Student: The target is the bacterial mRNA interferase MazF: MKRGDVVLVSGKGDYGKSRPAVVVQADYFAEYLGSLTVVPFTSDVASEISIRVTIEANAANGLREKSQLMTDKIQTYPRAKVFGPIGTLEADQMVQLDRALIVFLQLAATLFASSPTVPLSSQGTDP

The starting nanobody is: QVQLQESGGGLVQPGGSLRLSCAASGFTLSEYDMSWVRQAPGEGREWVSTINGGYGVAYYADSVEGRFTIARDNVKNTLYLLMDSLKSDDTAVYYCARRDGYYSDNDYIYWGQGTQVTVSS

Tutor: All structures and binding effects here are computed predictions, not experimental findings.

Student: Does Y55L with Y108L reduce the binder's predicted affinity?

Tutor: Yes, it reduces it. In the starting binder, Tyr55 rests against target Ile86, while Tyr108 lies against target Lys17 and hydrogen-bonds to the Tyr15 backbone. Leucine cannot make that bond, but the variant has no reliable pose to confirm a cause. The starting design remains the current lead.

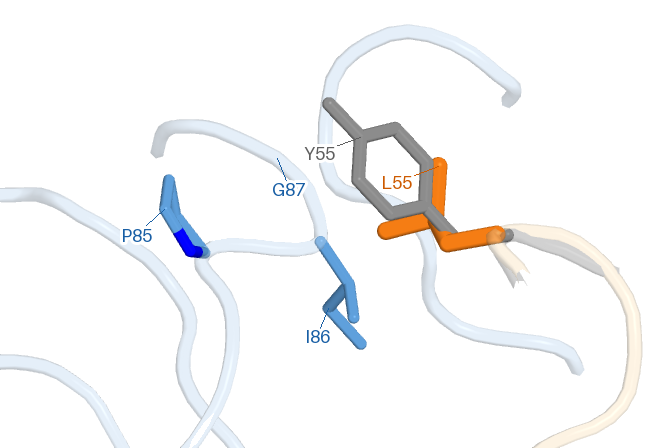
Y55L is overlaid on the earlier pose near target Pro85 and Ile86, with the old side chain gray, the new one orange and the target blue. These views use one predicted model apiece and draw its polar contacts as dashes; only those that persist from model to model count as bonds in the text.

Student: Is modelled binding enhanced by Y32A with V57I?

Tutor: No, it is essentially unaltered, so neither is kept. Binder position 32 only grazes target Arg64 with either side chain. Binder Val57 sits against target Leu8, Phe83 and Gly84, which the larger isoleucine merely brushes.

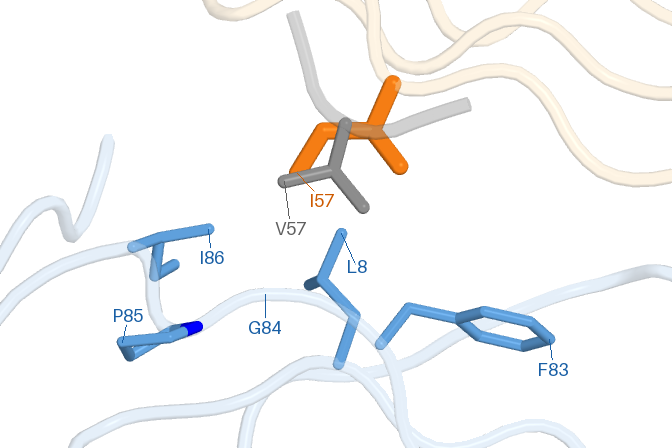
V57I is shown beside target Leu8, Phe83, Gly84 and Ile86.

Student: Is predicted binding gained or reduced with Y59T and Y108F?

Tutor: Reduced, and both are dropped. Binder Tyr59 lies against target Gly16, Ser18 and Phe83, hydrogen-bonding to Ser18 and the Gly16 backbone. Threonine probably lacks the reach, and Phe108 lacks tyrosine's hydroxyl, although the variant's placement is uncertain.

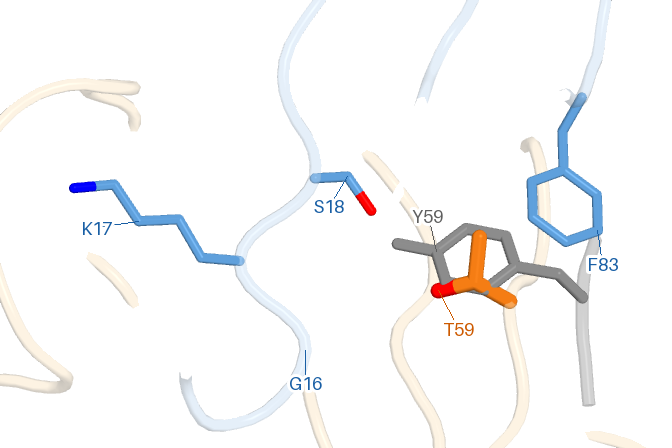
Y59T is shown with target Gly16, Ser18 and Phe83.

Student: True or false: the Y32F, Y103R variant is expected to bind less tightly than the current lead.

Tutor: False; predicted binding is roughly equal, and the lead stands. Binder position 32 stays marginal. In CDR3, Tyr103 nestles against target Pro20, Phe41, Ser43 and Glu65 and hydrogen-bonds to Ser67. Arginine instead forms a salt bridge with target Asp44 and a backbone hydrogen bond to Arg19, perhaps an even trade.

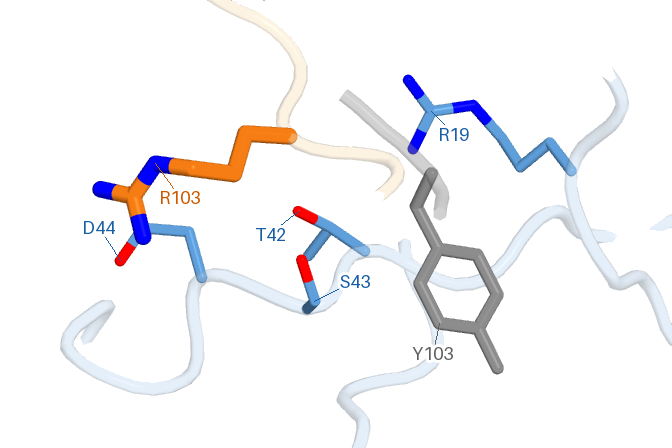
Y103R is shown near target Arg19 and Asp44, with the old binder overlaid on the new pose.

Student: Does D33Q with R99W reduce computed affinity?

Tutor: Yes, so neither is retained. Binder Asp33 hardly reaches target Arg64, but binder Arg99 lies along target Lys17 and hydrogen-bonds to the Ser18 backbone. Rigid tryptophan may not fit there, though no dependable pose emerges.

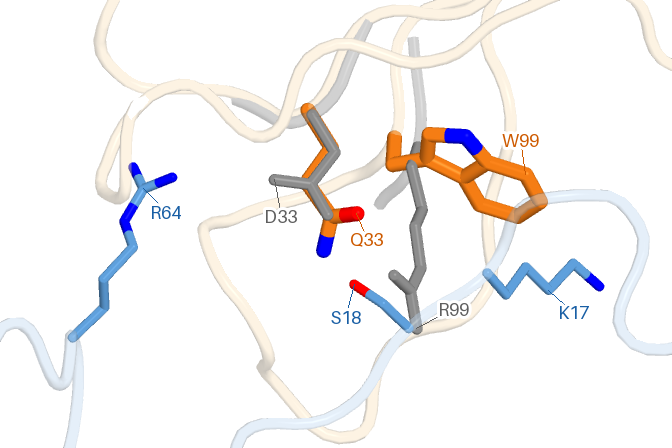
R99W and D33Q are overlaid on the earlier pose near target Lys17, Ser18 and Arg64.

Student: Is predicted binding enhanced by R99H with N106S?

Tutor: Yes, enhanced, and this becomes the current lead. Binder His99 sits against target Tyr15 and Lys17, bonding to the Tyr15 backbone instead of Ser18's. Binder Ser106 keeps asparagine's backbone bond to target Lys17. Binder Asp33 and Ser35 gain hydrogen bonds to target Ser18 and Tyr15 respectively, while some CDR2 contacts disappear. The compact histidine may let this target loop settle differently, but neither substitution is tested alone.

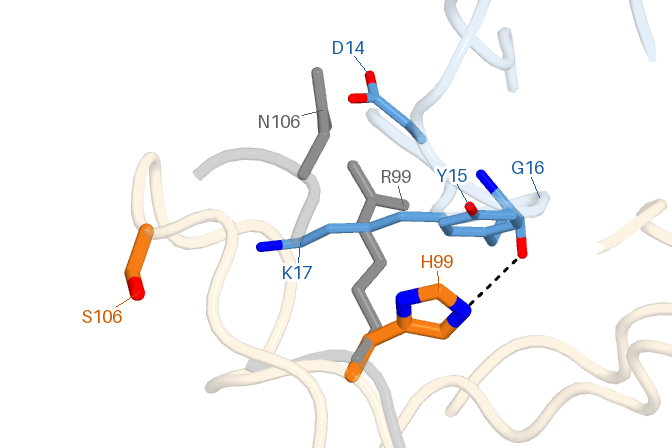
R99H and N106S are shown near target Tyr15 and Lys17, with the old binder overlaid on the new pose.

Student: Is modelled binding gained or reduced with G53M and H99F?

Tutor: Reduced, so the lead holds. Binder Met53 packs against target Arg64, which glycine scarcely reached. Binder Phe99 contacts target Tyr15, Gly16 and Lys17 but loses histidine's hydrogen bond, suggesting that a ring alone is insufficient. Binder Asp33 and Asn52 also lose bonds to target Ser18.

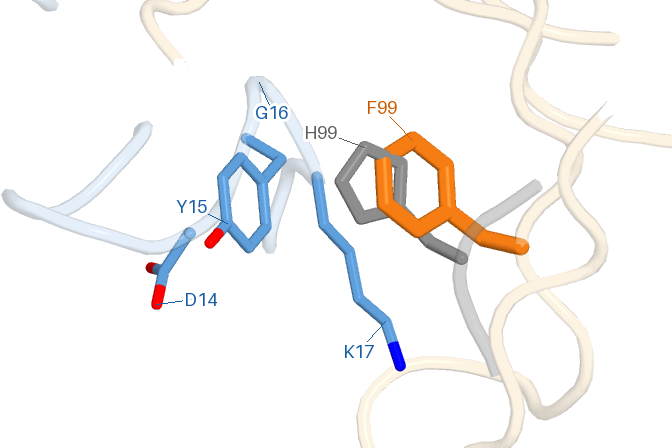
H99F is shown beside target Tyr15, Gly16 and Lys17.

Student: True or false: S104Y with D105Y is predicted to bind less tightly than the current lead.

Tutor: True, and both are discarded. Binder position 104 keeps its backbone bond to target Lys17, but binder Asp105's salt bridge with target Arg19 gives way to tyrosine packing. Losing that charge pairing may be the cost; binder Ser106 also loses its bond to target Lys17.

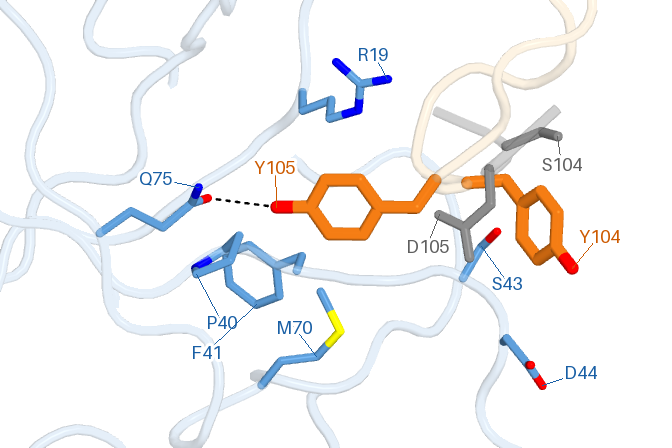
S104Y and D105Y are shown with target Arg19, Phe41, Ser43 and Asp44.

Student: Does G54F with H99R reduce predicted affinity?

Tutor: Yes, it does, leaving the lead unchanged. Binder Phe54 leans on target Arg64, which glycine only skimmed. Binder Arg99 bonds to the backbones of target Asp14 and Tyr15 but gives up histidine's packing on Tyr15. Backbone bonds from binder Glu31 and Ser106 vanish too, so the blame is hard to assign.

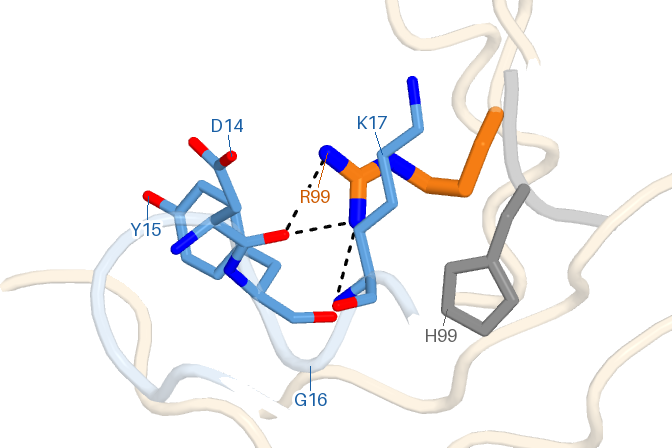
H99R is shown beside target Asp14, Tyr15 and Lys17.

Student: Is computed binding enhanced by D33M with D100Y?

Tutor: No, it is greatly diminished, and neither is kept. Methionine cannot reproduce binder Asp33's hydrogen bonds to target Ser18. Binder Asp100 only brushes target Lys17, though tyrosine there might crowd the loop. Without a trustworthy pose, both explanations are tentative.

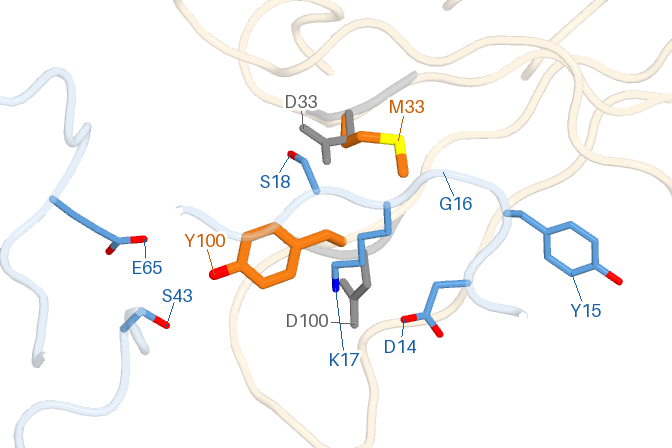
D100Y and D33M are overlaid on the earlier pose near target Lys17 and Ser18.

Student: Is predicted binding gained or reduced with N52H and Y102W?

Tutor: Reduced, so both are dropped. Binder His52 still touches target Leu8 but lacks asparagine's bond to Ser18. Binder Trp102 keeps tyrosine's contact with target Arg64, adds Leu8 and Ile86, and bonds to Ser18, while binder Val57 loses target Leu8. These mixed changes do not clearly explain the decline.

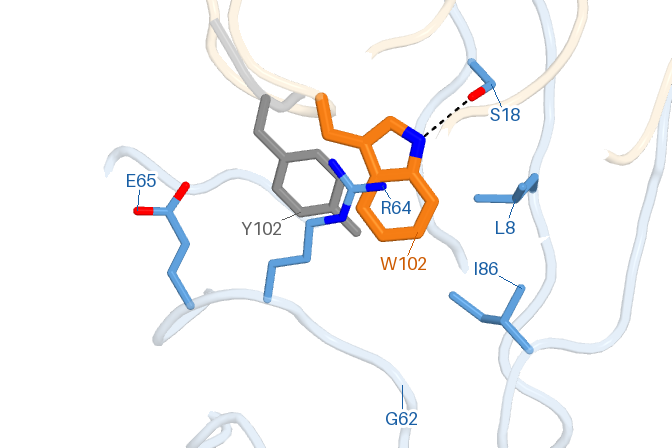
Y102W is shown among target Leu8, Ser18, Arg64 and Ile86.

Student: True or false: H99R with S104E is expected to bind less tightly than the current lead.

Tutor: False; modelled binding is about equal, and the lead stays. The pose shifts: binder Arg99 bonds to the backbone of target Ser18 rather than Tyr15, and binder Asp33 and Ser35 lose their hydrogen bonds. Binder Glu104 exchanges serine's backbone bond to target Lys17 for a salt bridge with Arg19, which may compensate.

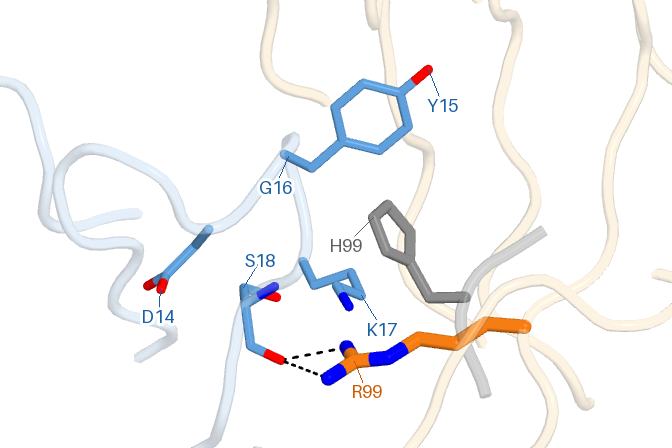
H99R is shown with target Tyr15, Lys17 and Ser18.

Student: Does H99R with S106D reduce modelled affinity?

Tutor: Yes, and neither is carried forward. Again the pose shifts, binder Arg99 turns from target Tyr15 to Ser18, and binder Asp33 and Ser35 lose those same bonds. Binder Asp106 simply preserves the backbone bond to target Lys17. A new salt bridge from binder Asp33 to target Arg64 apparently cannot make up the difference.

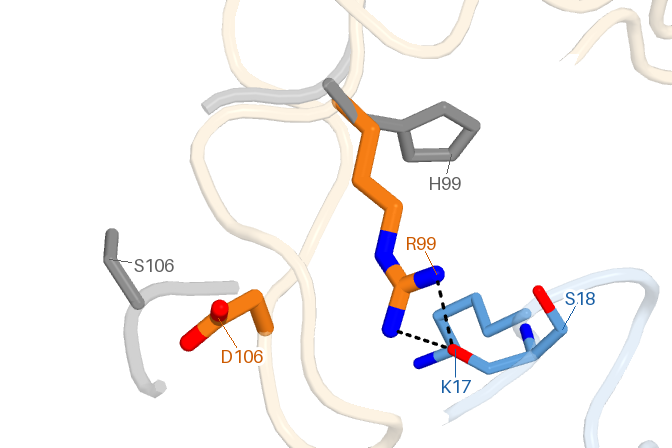
H99R and S106D are shown near target Lys17 and Ser18, with the old binder overlaid on the new pose.

Student: Is predicted binding enhanced by G54Y with D107P?

Tutor: Yes, greatly, making this the current lead. Where glycine hardly reached, binder Tyr54 both lies against target Arg64 and hydrogen-bonds to it. Binder Pro107 makes no lasting contact, but removes an aspartate close to target Asp14, probably easing repulsion. Binder Trp47 gains target Gly11 and Lys12, though binder Glu31 and Tyr59 lose hydrogen bonds. Either substitution, or both, could drive the gain.

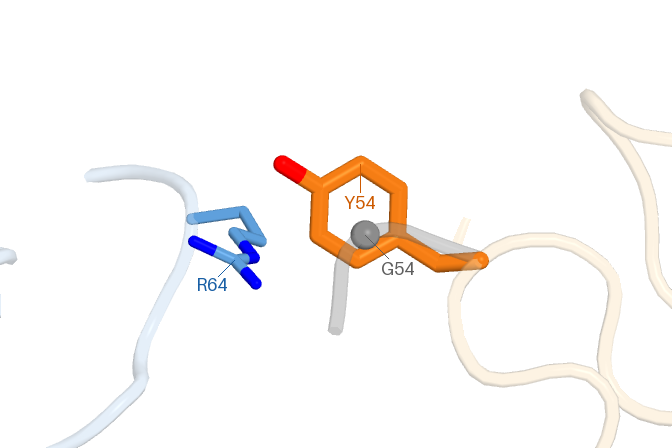
G54Y is shown beside target Arg64.

Student: Is computed binding gained or reduced with Y54R and H99W?

Tutor: Sharply reduced, so the lead holds. Arginine replaces binder Tyr54's ring and hydroxyl with a positive charge near target Arg64, and tryptophan may be too large for binder His99's place against target Tyr15 and Lys17. Both are inferences, since the variant cannot be placed reliably.

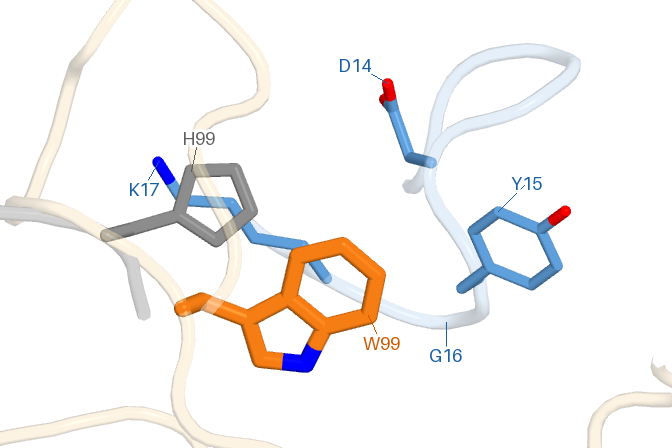
H99W is shown with target Tyr15, Gly16 and Lys17.

Student: Which design is best overall?

Tutor: The one carrying G54Y, R99H, N106S and D107P. It is predicted to bind far better than the start, with moderate confidence in its interface: QVQLQESGGGLVQPGGSLRLSCAASGFTLSEYDMSWVRQAPGEGREWVSTINGYYGVAYYADSVEGRFTIARDNVKNTLYLLMDSLKSDDTAVYYCARHDGYYSDSPYIYWGQGTQVTVSS

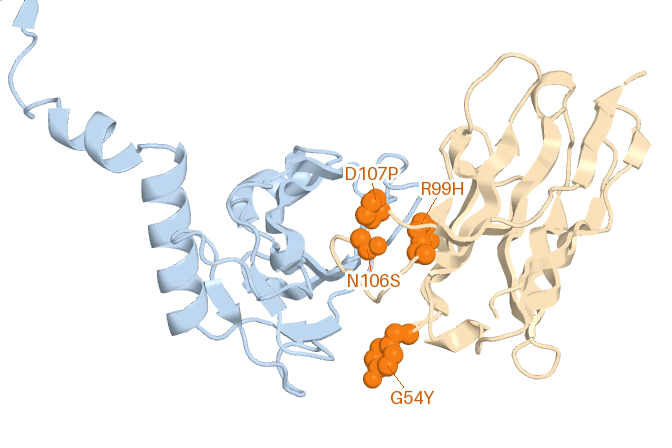
The final complex shows the target in pale blue, the binder in pale orange and the substituted side chains as orange spheres.

Student: What does this target want from a binder?

Tutor: The predictions favor enclosing the target's Tyr15 to Ser18 loop. Binder Val37, Trp47, Ile109 and Trp111 supply hydrophobic packing around target Tyr15, while compact polar binder residues, Asp33, Ser35, Thr50, Asn52 and His99, hydrogen-bond to the loop.

Around it, they favor binder tyrosines: at 54 for target Arg64, at 55 for Leu8 and Ile86, at 59 near Val9, and at 103 for Pro20 and Phe41, although arginine seems tolerated at 103. Acidic binder Asp62 and Glu65 pair with target Lys81, and the backbone of binder positions 104 and 106 holds target Lys17.

They lean against tryptophan or phenylalanine at binder position 99, replacing its Asp33, Asp105 or Tyr108, and placing like charges beside target Asp14 or Arg64. Because the substitutions come in pairs, each single-position preference remains an inference.